Researcher: The target is the [ribosomal protein bS18]-alanine N-acetyltransferase from Thomasclavelia: MLIRKMNYLDVDTIVEIEKELFTSPWSRDDLYYEVEKNAFSTILILENDDEIVGYIGMWLLGDQTQITTIGIRKMYQGKGYGKLLMDKCEEITKMQEYPNINLEVRVSNEKAINLYKKCGFKIVATRKNYYQDNHEDAYLMIKEMEGK

The starting minibinder is: MSLSSITEEEFKKIKEFQKKMGLDNEKILEIFKEVMSKFKVDSKSERRENYEIIEVLQEFLKELKKEGFSEKEIRKAIKFAYVVLKKLLFSEA

The two are predicted to dock like this:
Amino acid sequence: MLIRKMNYLDVDTIVEIEKELFTSPWSRDDLYYEVEKNAFSTILILENDDEIVGYIGMWLLGDQTQITTIGIRKMYQGKGYGKLLMDKCEEITKMQEYPNINLEVRVSNEKAINLYKKCGFKIVATRKNYYQDNHEDAYLMIKEMEGK
Amino acid sequence: MSLSSITEEEFKKIKEFQKKMGLDNEKILEIFKEVMSKFKVDSKSERRENYEIIEVLQEFLKELKKEGFSEKEIRKAIKFAYVVLKKLLFSEA
């Protein structure tokens, strides 16, 4: 297993994984923006012998990490790879000396919420009508970093 | 909400916050004010409302680098700007 930075050659594959996993997936243009134009964005790829297993996107915002997306291909789910990517995000956050990681997640996304809870994230707020496509609420979840 | 229409009272609070963070640099504040004046946020509660913040932060980062601020100063300025933008965009004043 290898973790590496996403580059523009990965975009088509990540678009297909997004469509597999999400009802409102990131577009090709969204992913290009994150990879090529967003100065605060990092997307990491989890790879096994040239096959993309999953990915995690994050923003490094000066005093916190914000997770923007996490995806594990369906055939690789339930094998601990989501935790592996979350652990890498925590490692980067610790290296930056940021005090926390935060994210917004659809209240209906039970698999993601359960993963985040297992990683030590807590729900701290609900943002009403957060998502444009169906006006779904979002949970704001935060993990305070240990080592203080 | 428009970042170019920040009230005098709101700007006074922003200035106080800058001082509290130990970032009492008038040039940084002037740059941030100018950058904010260029952006109009015409949507509320967007799915990716943070992208509007990112666009402002990227312009701010660009201008800070042009002025030759240190990496440490830039990180502190970006933290300041992010906190202010979150409050302005997620809070009704």
């Amino acid at each position: 297993m290898l973790i590496r930075k996403m580059n523009y050659l990965d975009v088509d594959t990540i678009v297909e994984i997004e469509k597999e996993l999400f009802t409102s997936p990131w577009s090709r243009d969204d992913l290009y923006y994150e990879v090529e134009k967003n100065a605060f964005s990092t997307i990491l790829i989890l790879e096994n012998d040239d096959e993309i297993v999953g990915y995690i996107g994050m923003w490094l915002l000066g005093d916190q990490t914000q997770i923007t997306t996490i995806g594990i291909r369906k055939m690789y789910q339930g094998k601990g790879y989501g935790k592996l990517l979350m652990d890498k995000c925590e490692e980067i956050t610790k290296m930056q000396e940021y005090p926390n990681i935060n994210l917004e997640v659809r209240v209906s996304n039970e698999k993601a919420i359960n993963l985040y809870k297992k990683c030590g994230f807590k729900i701290v707020a609900t943002r009403k009508n957060y998502y444009q496509d169906n006006h779904e609420d979002a949970y704001l979840m935060i993990k305070e970093m240990e080592g203080k | 909400m428009s970042l170019s229409s920040i009230t005098e009272e709101e700007f006074k609070k922003i200035k106080e916050f800058q001082k509290k963070m130990g970032l009492d640099n008038e040039k940084i504040l002037e740059i941030f004010k100018e950058v904010m004046s260029k952006f109009k946020v015409d949507s509320k509660s967007e799915r990716r409302e943070n992208y509007e913040i990112i666009e402002v932060l990227q312009e701010f980062l660009k201008e800070l680098k042009k002025e030759g601020f240190s990496e440490k100063e830039i990180r502190k300025a970006i933290k300041f700007a992010y906190v202010v933008l979150k409050k302005l965009l997620f809070s009704e004043a």

Where do they meet?

Modeller: Binder helices 3 and 4 cover target Y33, F40, W59 and the loop from L61 to Q64. Structures and binding changes here are all computed, not measured in a lab.

Researcher: Binder N50, in helix 3, packs on target W59. Would N50D be expected to raise or lower binding?

Modeller: Lower it, most likely. No reliable pose emerges; a charge may be unwelcome against that aromatic ring.

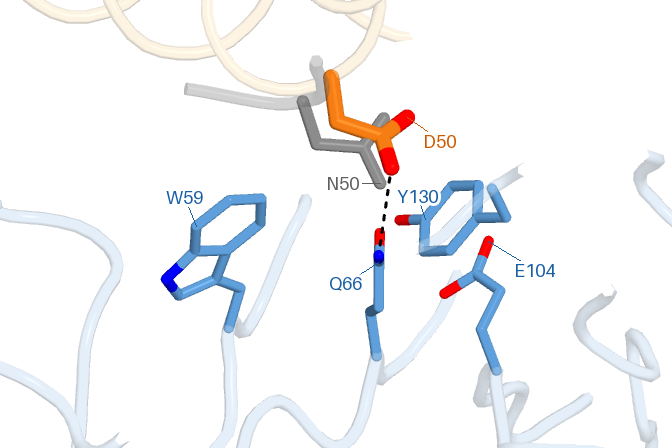
N50D near target W59 and Y130, with the old side chain gray, the new one orange and target residues blue. The close-ups each come from a single predicted structure, whose polar contacts are dashed; the discussion ignores those that don't recur across predictions.

Researcher: Binder Y51 packs on target Y33, E34 and W59, hydrogen-bonding to E34, while binder E55 grazes Y33. What's Y51K+E55W likely to do?

Modeller: Likely diminish binding. The pose becomes uncertain, and neither change can be singled out.

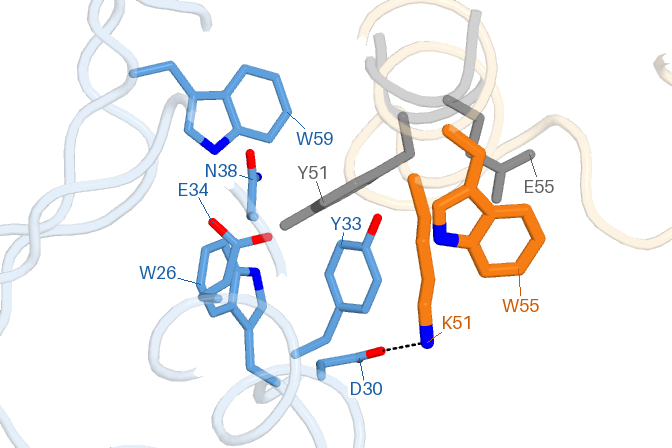
Y51K+E55W near target Y33, E34 and W59.

Researcher: Rate N50Q, again against target W59, as positive, negative or null for affinity.

Modeller: Null, most likely. Glutamine keeps that packing and hydrogen-bonds to target Y130, suggesting either neutral amide fits.

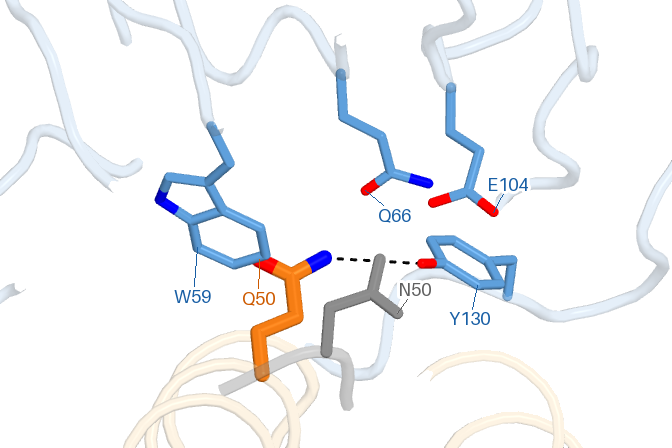
N50Q near target W59 and Y130.

Researcher: Binder I54 packs on target F40 and W59; K86, in helix 4, just brushes target E104. Should I54K+K86N raise or lower binding?

Modeller: Lower it sharply, most likely, with no dependable pose. Burying lysine between aromatic rings is a plausible cause, though K86N may contribute.

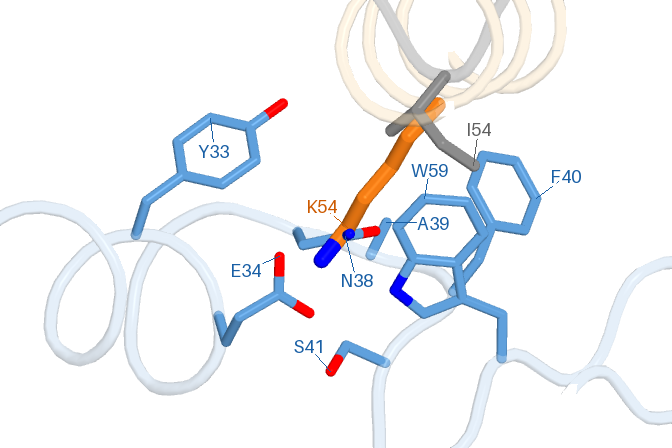
I54K, laid onto the parent's pose, near target F40 and W59.

Researcher: What's E55Q likely to do, given the glutamate's light touch on target Y33?

Modeller: Likely weaken binding. The placement is uncertain, and so faint a contact doesn't explain the loss.

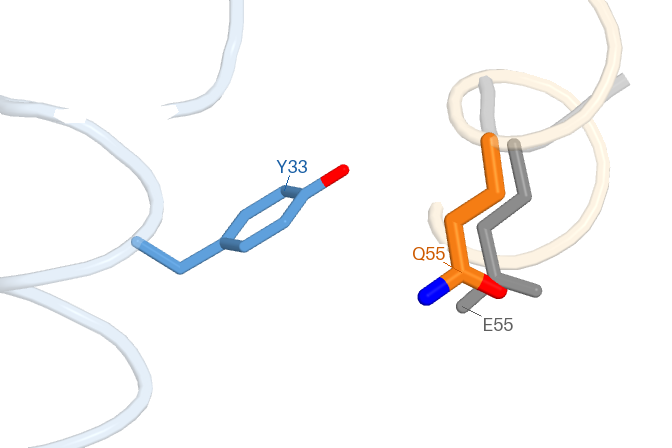
E55Q beside target Y33.

Researcher: Binder E46, in helix 3, skims target Y130 and Q132; K79, in helix 4, rests on target D63. How does E46N+K79L rate?

Modeller: Positive, most likely, so this becomes the parent. N46 grazes Q132, while L79 packs on target D63 and Q64. Binder N50 and E55 gain hydrogen bonds to Y130 and Y33 respectively, though Y51 loses its bond to E34. The pair may seat the helices better.

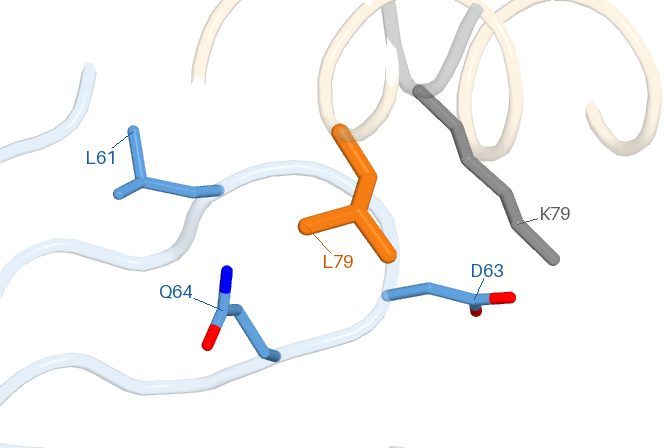
K79L near target L61, D63 and Q64.

Researcher: In the binder's loops, D24 has no lasting target contact and E92 forms a salt bridge with target R127. Would D24N+E92L raise or lower binding?

Modeller: Neither; it would likely stay about the same. Neither new residue holds a contact, so that bridge seems dispensable. The parent stays.

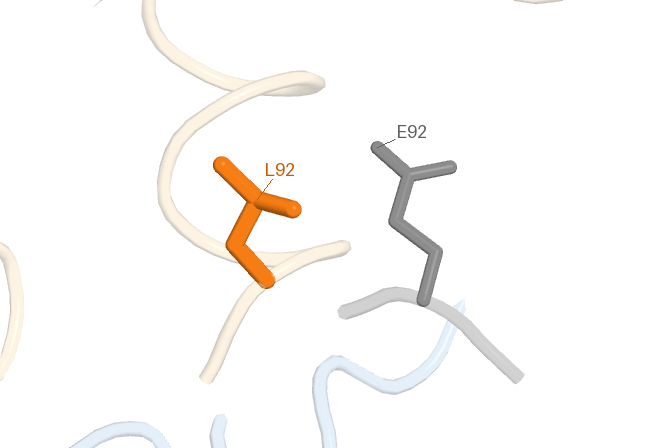
E92L, with the old binder laid onto the new pose and no target residue close enough to draw.

Researcher: Binder E49, in helix 3, only brushes target Q132. What's E49M likely to do?

Modeller: Likely enhance binding greatly, making this the parent. M49 has no persistent contact, but binder S45 now packs on Q132 and N46 on target Y131. The benefit seems indirect: losing the charge, or favoring the helix, may settle this end.

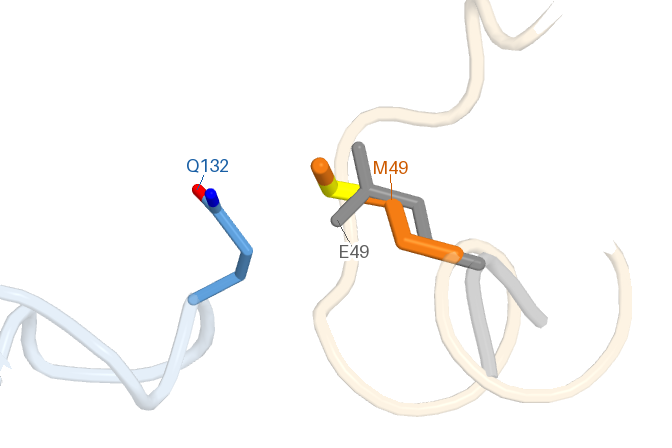
E49M near target Q132.

Researcher: Binder L57 packs on target F40. R75, in helix 4, hydrogen-bonds to the backbone of target G62 and Q96, packs on G62 and Y98, and pairs with D63. Rate L57I+R75P.

Modeller: Strongly negative, most likely. I57 still meets F40, but P75 keeps only the G62 packing. Proline cannot replace arginine's polar bonds and may strain the helix, though its share is unclear.

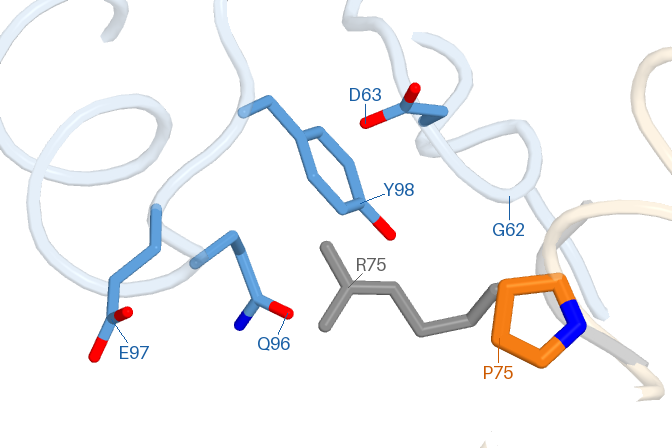
R75P near target G62, D63, Q96 and Y98.

Researcher: With binder L57 on target F40, and L79 on target D63 and Q64, should L57F+L79K raise or lower binding?

Modeller: Lower it greatly, most likely. F57 adds target L61 and K79 forms a salt bridge with D63 but leaves Q64. Binder S45 and N46 lose their packing on Q132 and Y131, so the pair may shift the binder.

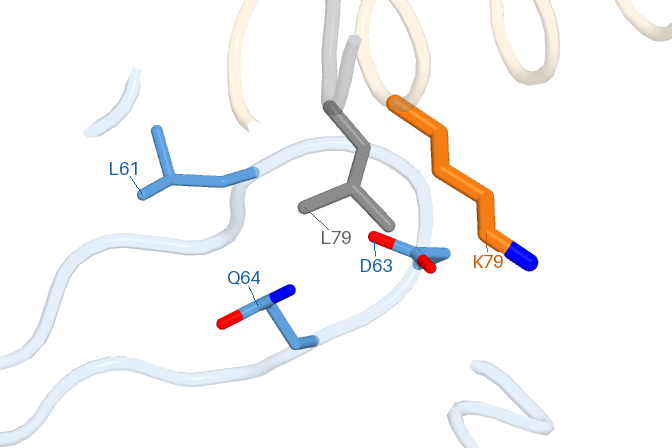
L79K near target L61, D63 and Q64.

Researcher: Binder R47, in helix 3, hydrogen-bonds to the backbone of target S24 and P25, packs on W26 and pairs with D30. Binder N50 contacts W59 and Y130. What's R47K+N50Q likely to do?

Modeller: Likely diminish binding severely. Q50 keeps both contacts; K47 keeps W26 and D30 but loses the backbone bonds. Since N50Q was neutral in an earlier parent, the loss of arginine's branched hydrogen-bonding tip is the likelier cause.

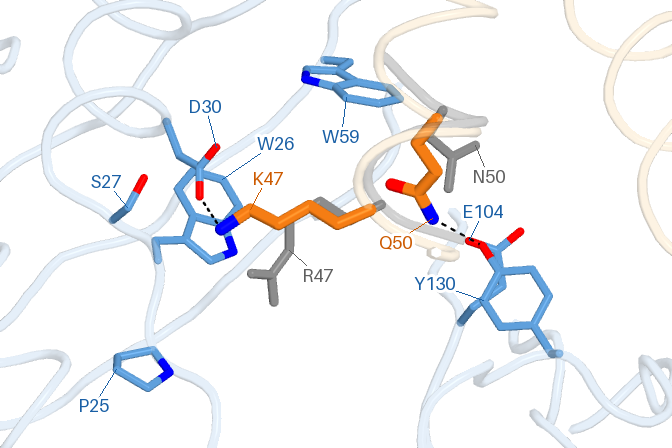
R47K+N50Q near target P25, W26, D30, W59 and Y130.

Researcher: Binder Q58, in helix 3, packs on target A39 and F40 and hydrogen-bonds to the A39 backbone. Rate Q58R.

Modeller: Strongly negative, most likely. R58 loses that bond and hardly reaches F40, while binder I54, E55 and I78 each lose packing. Arginine is probably too long here.

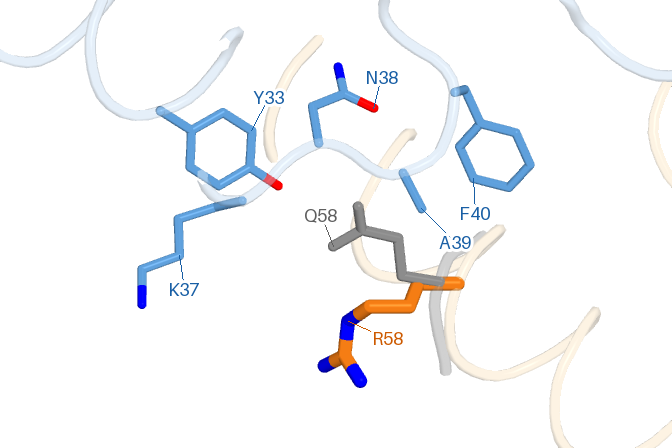
Q58R near target A39 and F40.

Researcher: Binder R47 holds target S24, P25, W26 and D30; I78, in helix 4, lies against target F40, L61 and G62. Would R47K+I78F raise or lower binding?

Modeller: Lower it steeply, most likely, with no trustworthy pose. That fits a need for arginine, though phenylalanine could also crowd the interface.

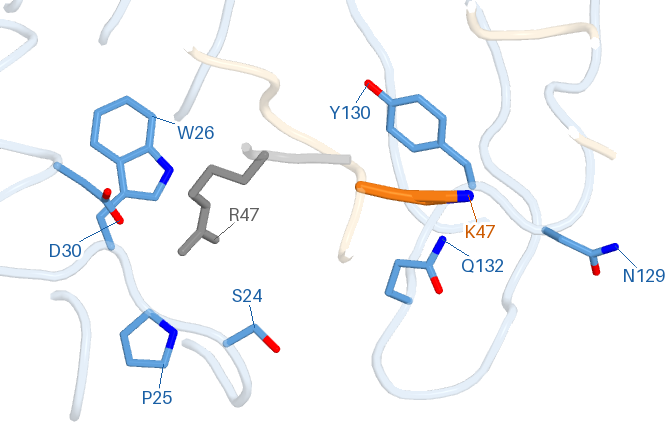
R47K, laid onto the parent's pose, near target S24, P25, W26 and D30.

Researcher: Binder N46 packs on target Y130 and Y131, and R75 engages target G62, D63, Q96 and Y98. What's N46Y+R75Y likely to do?

Modeller: Likely weaken binding greatly, leaving the pose unresolved. Either ring may be too bulky, and arginine's charge is lost too.

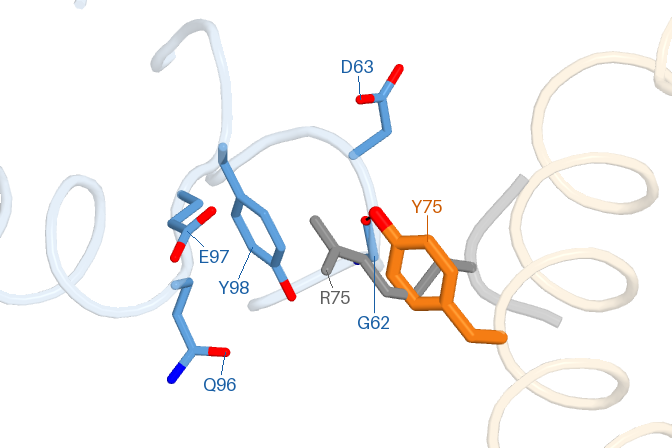
R75Y near target G62, D63, Q96 and Y98.

Researcher: Binder E16, in helix 1, has no regular target contact; E55 packs on and hydrogen-bonds to target Y33. Rate E16K+E55D.

Modeller: Strongly negative, most likely. K16 stays clear of the target, and D55 keeps the bond but loses the packing. Aspartate may be too short, although E16K could act indirectly.

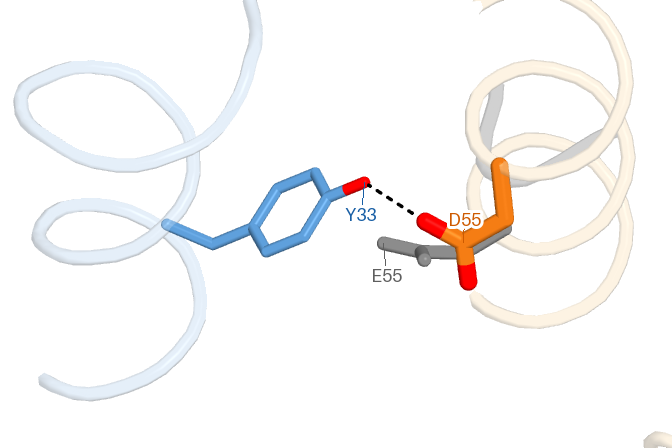
E55D beside target Y33.

Researcher: Binder D42, in a loop, makes no stable target contact; Y51 now packs on target D30 and Y33. Should D42T+Y51R raise or lower binding?

Modeller: Raise it, most likely, giving a new parent. T42 stays out of contact, while R51 keeps Y33 and forms salt bridges with target D29 and D30. Arginine plausibly suits this acidic patch, but it isn't isolated, and lysine alongside E55W gave a predicted loss.

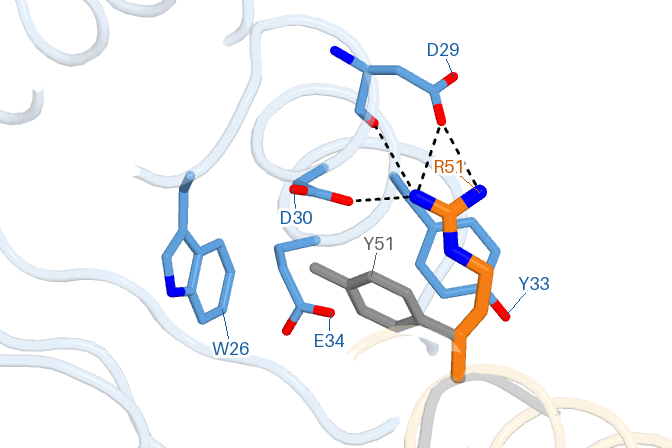
Y51R near target D29, D30 and Y33.

Researcher: Binder I28, in helix 2, has no consistent target contact; F90, in a loop, packs on target Y130. What's I28V+F90Y likely to do?

Modeller: Likely diminish binding. V28 makes no lasting contact and Y90 keeps Y130, but binder N50 and E55 lose their hydrogen bonds. The added hydroxyl or altered internal packing could be responsible.

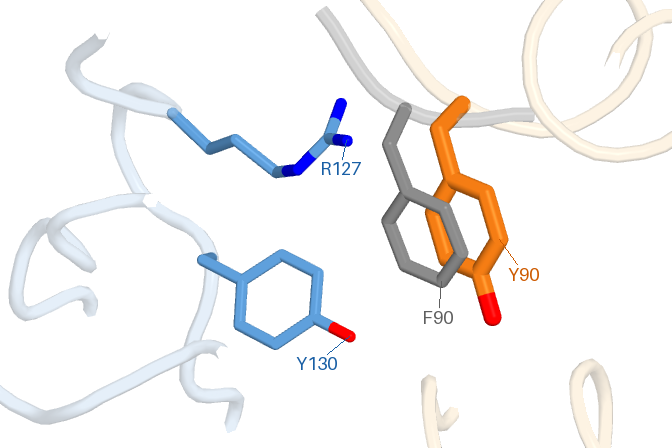
F90Y near target R127 and Y130.

Researcher: Which design is best overall?

Modeller: The one carrying D42T+E46N+E49M+Y51R+K79L, with a confident interface and far better predicted binding than the start: MSLSSITEEEFKKIKEFQKKMGLDNEKILEIFKEVMSKFKVTSKSNRRMNREIIEVLQEFLKELKKEGFSEKEIRKAILFAYVVLKKLLFSEA

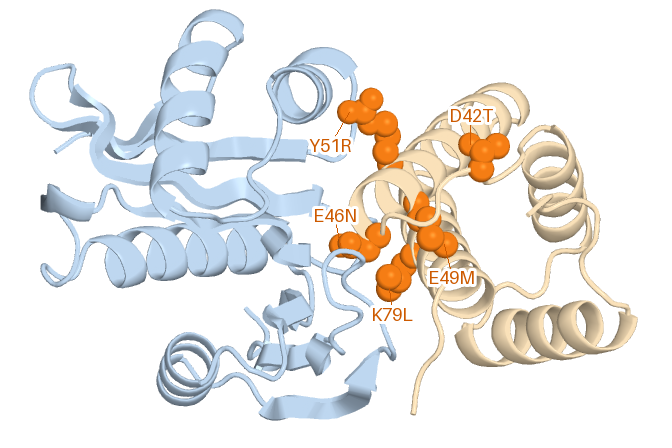
The final complex, target pale blue and binder pale orange, with side chains that differ from the start as orange spheres.

Researcher: What does this target want from a binder?

Modeller: The predictions favor aliphatic side chains at binder 54, 57, 61 and 78 around target F40, with leucine at 79 against the D63 loop. They favor arginines at 47 and 51 facing the acidic D29 and D30 region, and at 75 by G62 and Q96. Position 50 suits a neutral amide beside W59, 55 a glutamate on Y33, and 58 a glutamine bonding to the A39 backbone. Near target Y130 to Q132, they prefer asparagine at 46, methionine at 49 and phenylalanine at 90.

They disfavor aspartate at 50, glutamine at 55 and arginine at 58. Lysine at 47 or 54, extra bulk at 57 or 78, and replacing R75 also look risky, though that evidence comes from paired changes.